# Side-chain requirements of a nanobody designed against a glyoxalase-like protein

The target is a glyoxalase-like domain-containing protein from a Gemmatimonadota bacterium, and the sequence used here may represent only one domain. The site consists mostly of loops, which interleave charged and nonpolar side chains.

Target sequence: MDHLVFAAPDLDEGVRHIETHLGIATSPGGRHAGYGTKNRLVGLGPKSYMEVVGVDLDQPEPSRARWFGLDTLNAPRLVTWCVAVSDLNDLIVRAKLVGLDLGESKKGSRRREGGALLEWQMTDPWAERAGGIIPFFIDWGDTDHPGISLPCFSSFRGIRAEHPDPDRVKQWCMALELDIEVSRGDHARLVATLQTPNGLVEIS

Starting nanobody (VHH) sequence: QLQLVESGGGLVQAGGSMRLSCAASRNVRIISAGWHRQAPGKQRELVAKILRDVTLYADSVKGRFTISRDNTKNTVYLQMNSLKVEDTAVYYCAALIDGSDELYWGQGTQVTVSS

Both chains are numbered sequentially, without an antibody numbering scheme. All structures and effects on binding described here are computed predictions, not measurements.

In the starting model, the binder's CDR3 loop follows target residues Glu61 to Ala65, CDR1 meets Asp71 and Thr72, and CDR2 reaches Asn74 and a patch formed by Pro9, Asp10, Val55 and Leu57. Binder Lys49 forms salt bridges with target Glu61 and Asp71, although it lies near the like-charged Arg66. Every mutation is in the binder. Each variant is built on and compared with the reference, the best design so far, which is initially the starting sequence.

## 1. Leu96Val and Glu102Arg

In CDR3, Leu96 rests against target Ala65 and Asp71, while Glu102 grazes Ser63. The variant ranks far lower and cannot be placed confidently on the target. Valine may be too short to preserve the packing, or the new arginine may be repelled by target Arg64.

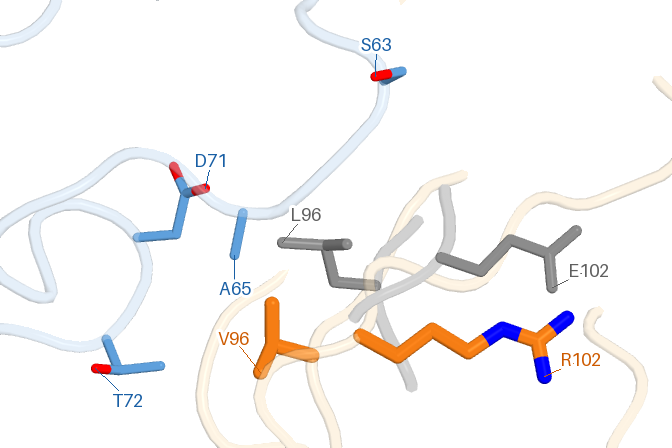
Leu96Val and Glu102Arg, with old side chains in gray, new ones in orange, and target Ser63, Ala65, Asp71 and Thr72 in blue. The close-ups each come from a single predicted structure, whose polar contacts are dashed; only those that persist from model to model count as bonds in the text.

## 2. Arg52Leu

Arg52, in CDR2, lies against target Asn74. With leucine there, the ranking is essentially unchanged and the reference is kept. Leucine makes the same contact, which suggests that the positive charge is dispensable.

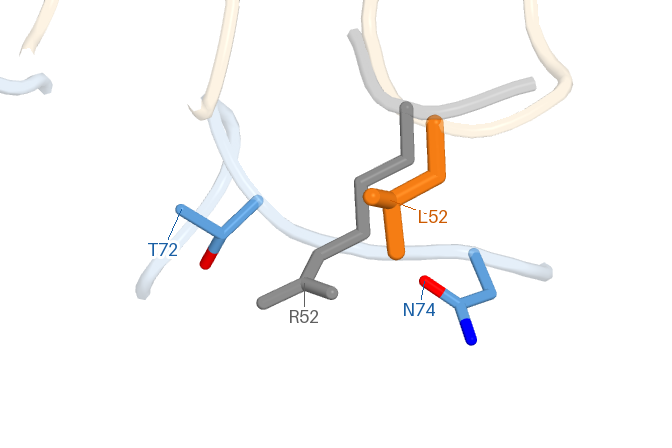
Arg52Leu beside target Thr72 and Asn74.

## 3. Val54Tyr and Leu96Asp

Val54 in CDR2 makes only marginal contact with target Pro9, Leu73 and Asn74, whereas Leu96 packs against Ala65 and Asp71. The result is a large predicted loss, with no reliable binding geometry. A carboxylate beside target Asp71 is a plausible cause, though the bulky tyrosine may contribute.

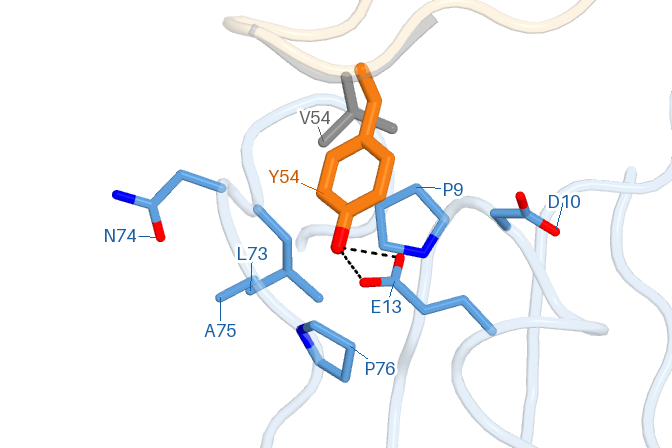
Val54Tyr among target residues including Pro9, Leu73 and Asn74.

## 4. Leu56Val and Tyr57Ala

In CDR2, Leu56 covers target Pro9, Asp10, Val55 and Leu57, and binder Tyr57 just reaches target Leu57. The calculation disfavors the pair and leaves the complex uncertain. Shortening Leu56 probably uncovers part of this largely nonpolar patch, but the two mutations cannot be separated.

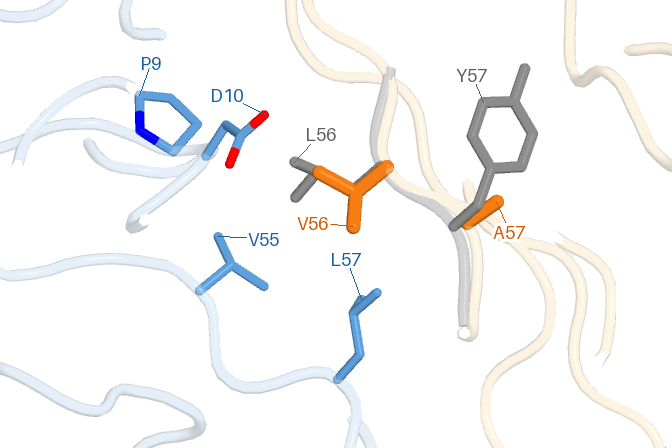
Leu56Val and Tyr57Ala overlaid on the reference pose, with target Pro9, Asp10, Val55 and Leu57.

## 5. Glu102His and Leu103Gln

Glu102 lightly touches target Ser63, while its CDR3 neighbor Leu103 leans on target Glu61 and shares a backbone hydrogen bond with Ser63. This variant is predicted to bind much more weakly, and its contacts cannot be assigned. Glutamine retains the same backbone groups, so the loss of a nonpolar side chain may be responsible, although histidine could share the blame.

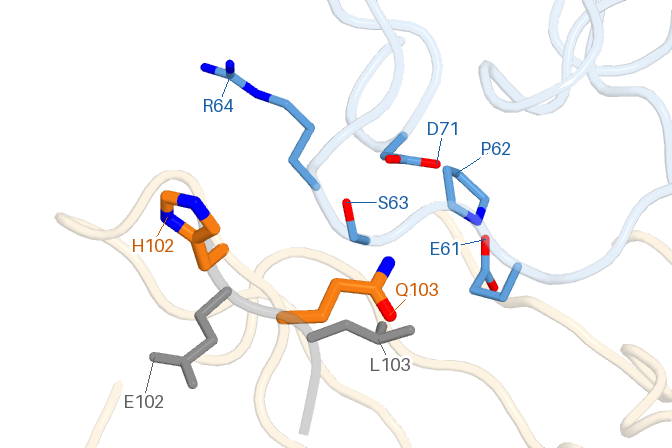
Leu103Gln and Glu102His with target Glu61 to Arg64 and Asp71.

## 6. Arg52Gly and Leu103Trp

These mutations replace the side chains that meet target Asn74 and Glu61, respectively. The variant ranks level with the reference and is not carried forward. Trp103 contacts target Glu61, Arg64 and Asp71 but lacks the backbone bond to Ser63, and binder Ser32 gains a hydrogen bond to the Asp71 backbone. Gly52 scarcely reaches target Asn74, so gains and losses may cancel.

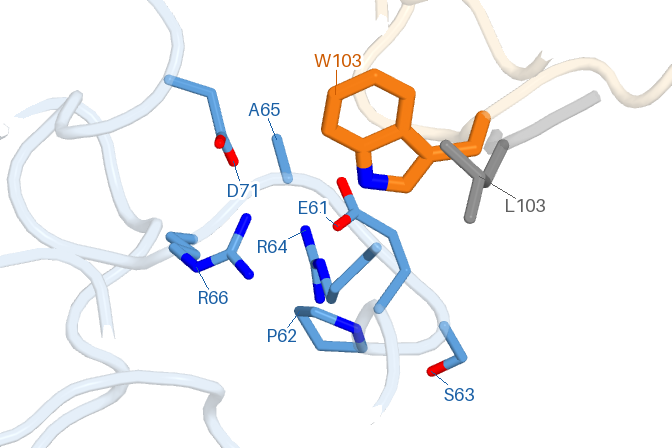
Leu103Trp against target Glu61 to Arg66 and Asp71.

## 7. Arg52Ser and Tyr57Ile

Arg52 contacts target Asn74, and Tyr57 skims target Leu57. Predicted binding hardly changes, so the reference stands. Both new residues touch those partners only faintly, implying that neither original side chain is essential.

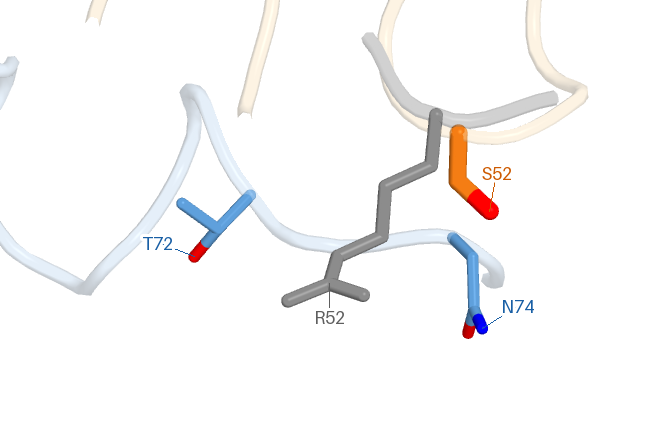
Arg52Ser near target Thr72 and Asn74.

## 8. Val54Thr and Asp101Arg

Val54 is peripheral, but Asp101 in CDR3 forms a salt bridge with target Arg64 and a backbone hydrogen bond with Ala65. The variant ranks lower and yields no dependable model of the complex. Charge reversal opposite Arg64 is the likelier cause, since threonine roughly preserves the shape of valine.

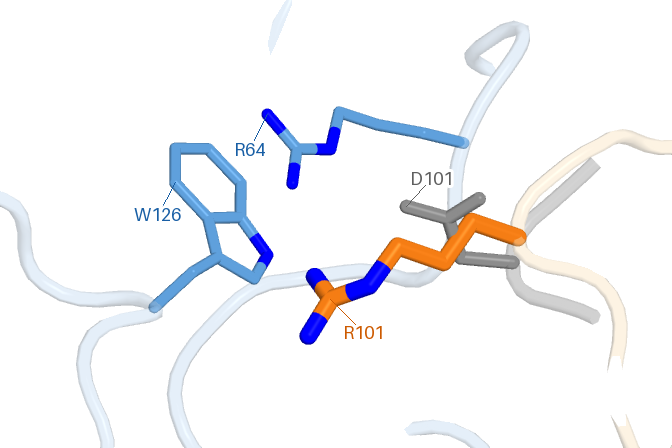
Asp101Arg with target Arg64 and Trp126.

## 9. Leu51Lys and Val54Met

Leu51 in CDR2 sits against target Asp71, with Val54 at the fringe of Pro9, Leu73 and Asn74. The combination is strongly disfavored by the calculation, and its placement is unresolved. Although lysine could in principle pair with Asp71, burying its charge near binder Lys49 may be costly. An effect of Met54 is not excluded.

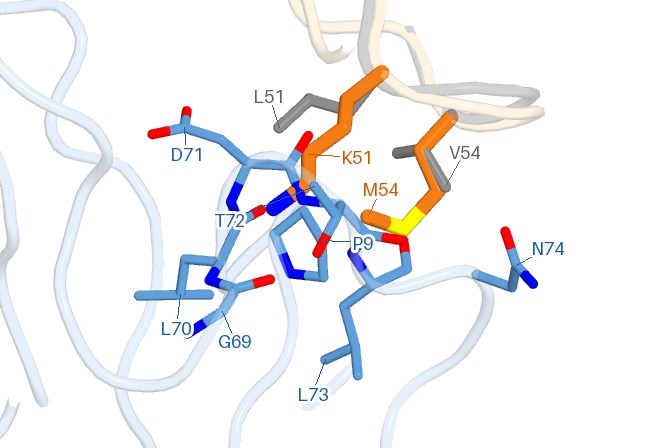
Leu51Lys and Val54Met overlaid on the reference pose, with target Pro9 and Gly69 to Asn74.

## 10. Arg52Tyr and Asp101Pro

Arg52 rests on target Asn74, while Asp101 engages Arg64 and the Ala65 backbone. The variant is predicted to bind worse, with no trustworthy interface to inspect. Proline cannot form the salt bridge and tyrosine adds a rigid ring, but the contacts do not establish which matters.

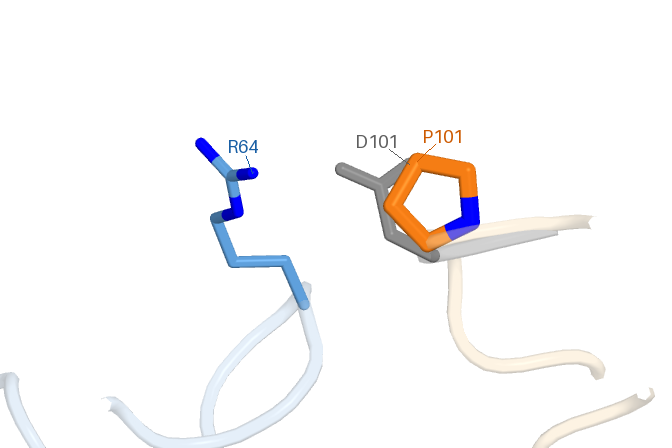
Asp101Pro opposite target Arg64.

## 11. Ser32Asn

Ser32 in CDR1 is tucked against target Asp71. This single mutation produces a large predicted loss, and no clear binding mode remains. The space beside Asp71 is probably too tight for the larger amide side chain.

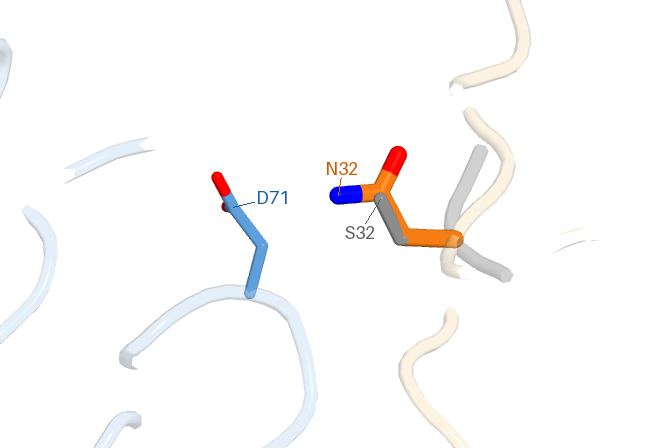
Ser32Asn next to target Asp71.

## 12. Arg52Trp and Leu103Trp

Arg52 meets target Asn74, and Leu103 meets Glu61 and the Ser63 backbone. The variant ranks higher and becomes the reference. Trp52 keeps the Asn74 contact and hydrogen-bonds to the target backbone at Thr72. Trp103 lies against target Glu61, Arg64 and Asp71 and hydrogen-bonds to the Pro62 backbone. Elsewhere, binder Ser32 bonds to the Asp71 backbone and binder Lys49 reaches target Val55.

Tryptophan offers both a broad surface and a hydrogen-bond donor, which may suit exposed loop backbone. Variant 6 differs only at position 52, so tryptophan is favored over glycine there, but the contribution of Trp103 is not isolated.

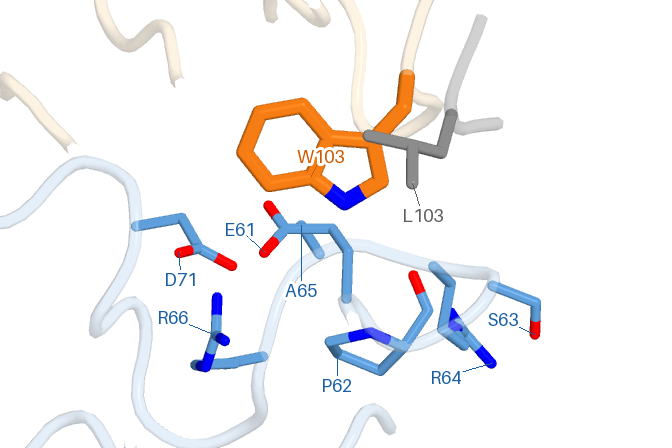
Leu103Trp with the target's Glu61 to Arg66 segment and Asp71.

## 13. Leu51Asn and Leu96Thr

In the new reference, Leu51 contacts target Pro9 and Asp71, and Leu96 contacts Ala65 and Asp71. The pair ranks far lower, without a well-defined complex. Both replacements are smaller and more polar, which probably erodes the packing around Asp71.

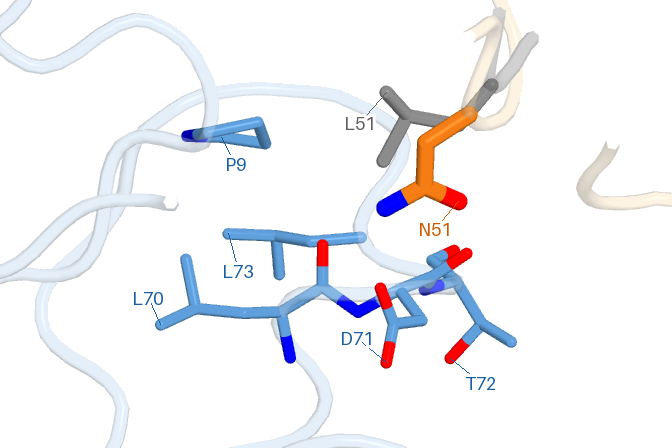
Leu51Asn overlaid on the reference pose, with target Pro9 and Leu70 to Leu73.

## 14. Leu51Met

Leu51, against target Pro9 and Asp71, is now mutated alone. The variant is predicted to bind more tightly, and Met51 joins both tryptophans in the reference. Methionine retains those contacts and extends to target Val55, while binder Ser32 and Trp52 add packing against Asp71 and Thr72, respectively. A longer, flexible nonpolar chain appears to fill this space better.

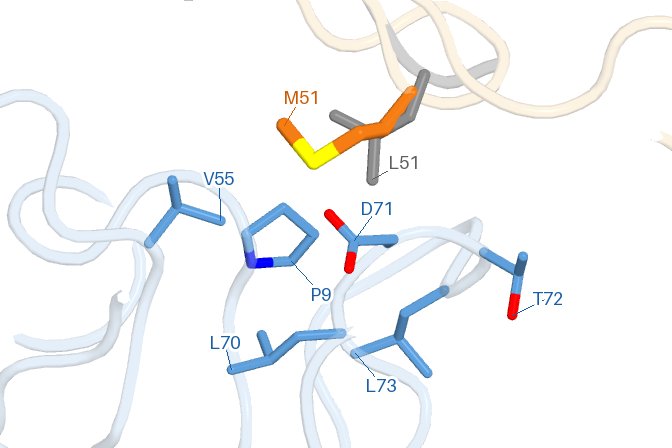
Leu51Met with target Pro9, Val55 and Leu70 to Leu73.

## 15. Leu56Asn

Leu56 now lies across target Asp10, Val55 and Leu57. Asparagine is heavily disfavored by the calculation, leaving no credible bound arrangement. Because it is similar in size to leucine but polar, the result points to a need for hydrophobic contact, consistent with variant 4.

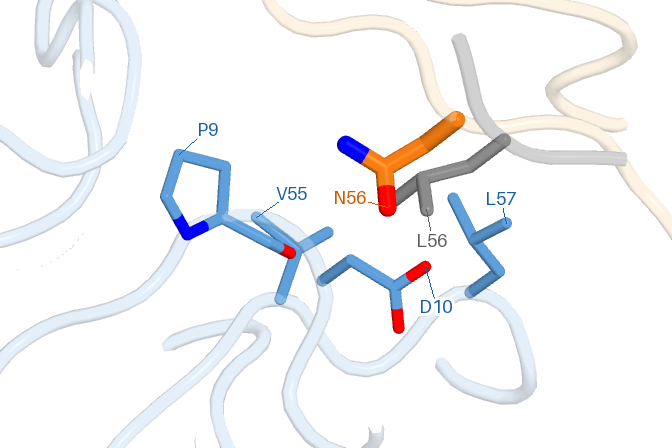
Leu56Asn with target Pro9, Asp10, Val55 and Leu57.

## 16. Trp52Pro and Ala58Val

Trp52 spans target Thr72, Leu73 and Asn74 and bonds to the Thr72 backbone, while Ala58, also in CDR2, brushes target Leu57. The outcome is a large predicted gain, and both mutations enter the reference. Pro52 keeps the packing without the hydrogen bond, and Val58 remains marginal. Binder Asp53 gains contact with target Asn74, whereas binder Leu96 loses contact with Asp71. These changes do not readily explain the gain. Proline may stiffen CDR2 in a suitable conformation, but neither mutation is tested alone.

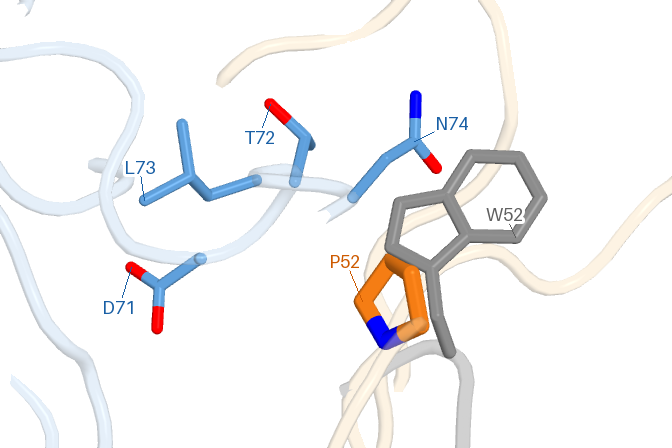
Trp52Pro alongside target Asp71 to Asn74.

## 17. Asp101Pro

Asp101 packs and forms a salt bridge with target Arg64, besides bonding to the Ala65 backbone. Proline ranks about the same and is not adopted. The Arg64 contacts disappear while the backbone bond persists, so the salt bridge seems dispensable here. The predicted loss in variant 10 may therefore reflect Tyr52 or the earlier sequence background.

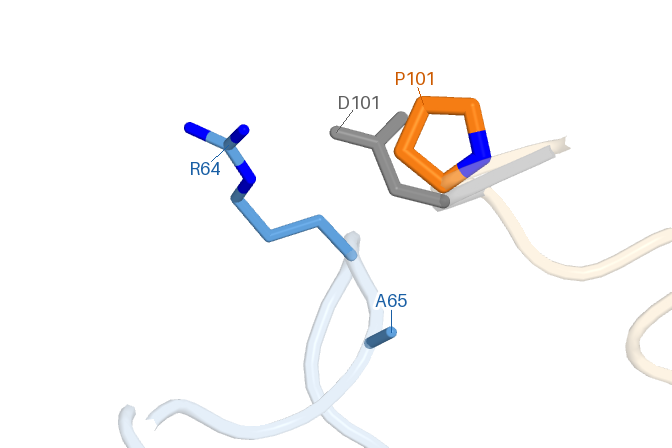
Asp101Pro with target Arg64 and Ala65.

## 18. Asp101Glu

This mutation lengthens the acidic residue that engages target Arg64 and Ala65. The calculation shows no clear preference, and aspartate stays. Glutamate preserves both the salt bridge and the backbone bond, suggesting that there is room for the extra methylene.

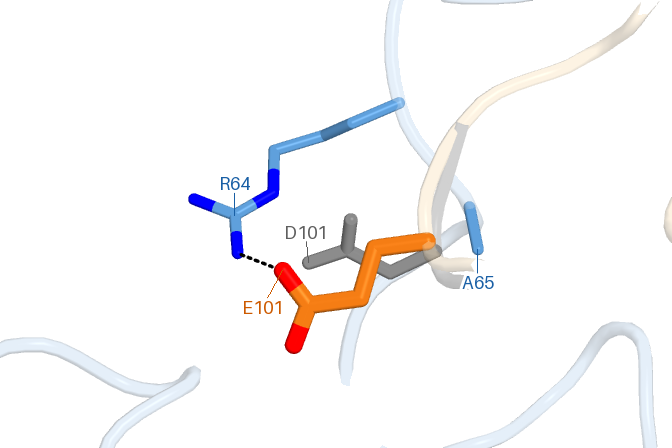
Asp101Glu with target Arg64 and Ala65.

## The resulting design and the preferences of the site

The best design is variant 16, which carries Leu51Met, Arg52Pro, Ala58Val and Leu103Trp relative to the start. It ranks far higher than the starting nanobody, and its interface is predicted with confidence.

Final sequence: QLQLVESGGGLVQAGGSMRLSCAASRNVRIISAGWHRQAPGKQRELVAKIMPDVTLYVDSVKGRFTISRDNTKNTVYLQMNSLKVEDTAVYYCAALIDGSDEWYWGQGTQVTVSS

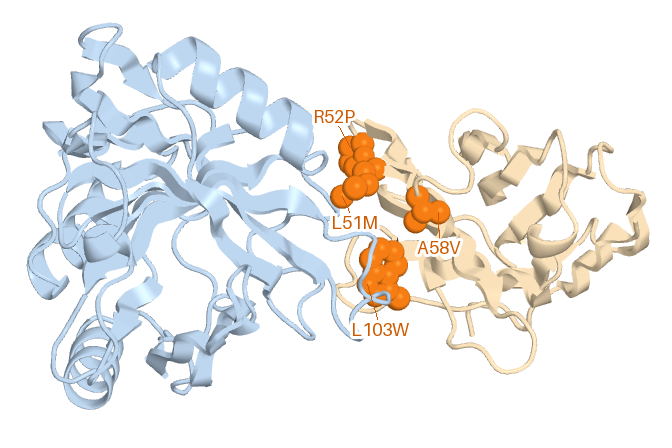
The final complex, with the target in pale blue, the binder in pale orange and side chains that differ from the start as orange spheres.

The modelled interface centers on target Glu61 and Asp71, which binder Lys49 bridges. Binder His36, Trp103 and Trp105 surround Glu61, and binder Ser32, Met51 and Trp103 meet Asp71. At the flanks, binder Ile31 and Leu46 contact target Thr72 and Leu57. Binder positions 31, 36, 46, 49 and 105 are never varied, so their preferences are unknown.

The predictions favor a small serine at binder position 32 and nonpolar side chains of adequate reach elsewhere: methionine at 51, leucine at 56 over target Val55 and Leu57, and probably leucine at 96 against target Ala65. They also favor Pro52 together with Val58, and they accommodate tryptophan at 103. Position 101 accepts aspartate, glutamate or proline in the final background, each retaining the backbone bond to target Ala65.

The clearest substitutions to avoid are asparagine at binder positions 32 and 56. On the weaker evidence of paired mutations, the predictions also disfavor polar or charged residues at 51 and 96, valine at 56 or 96, glutamine at 103, and arginine at 101 or 102, near target Arg64.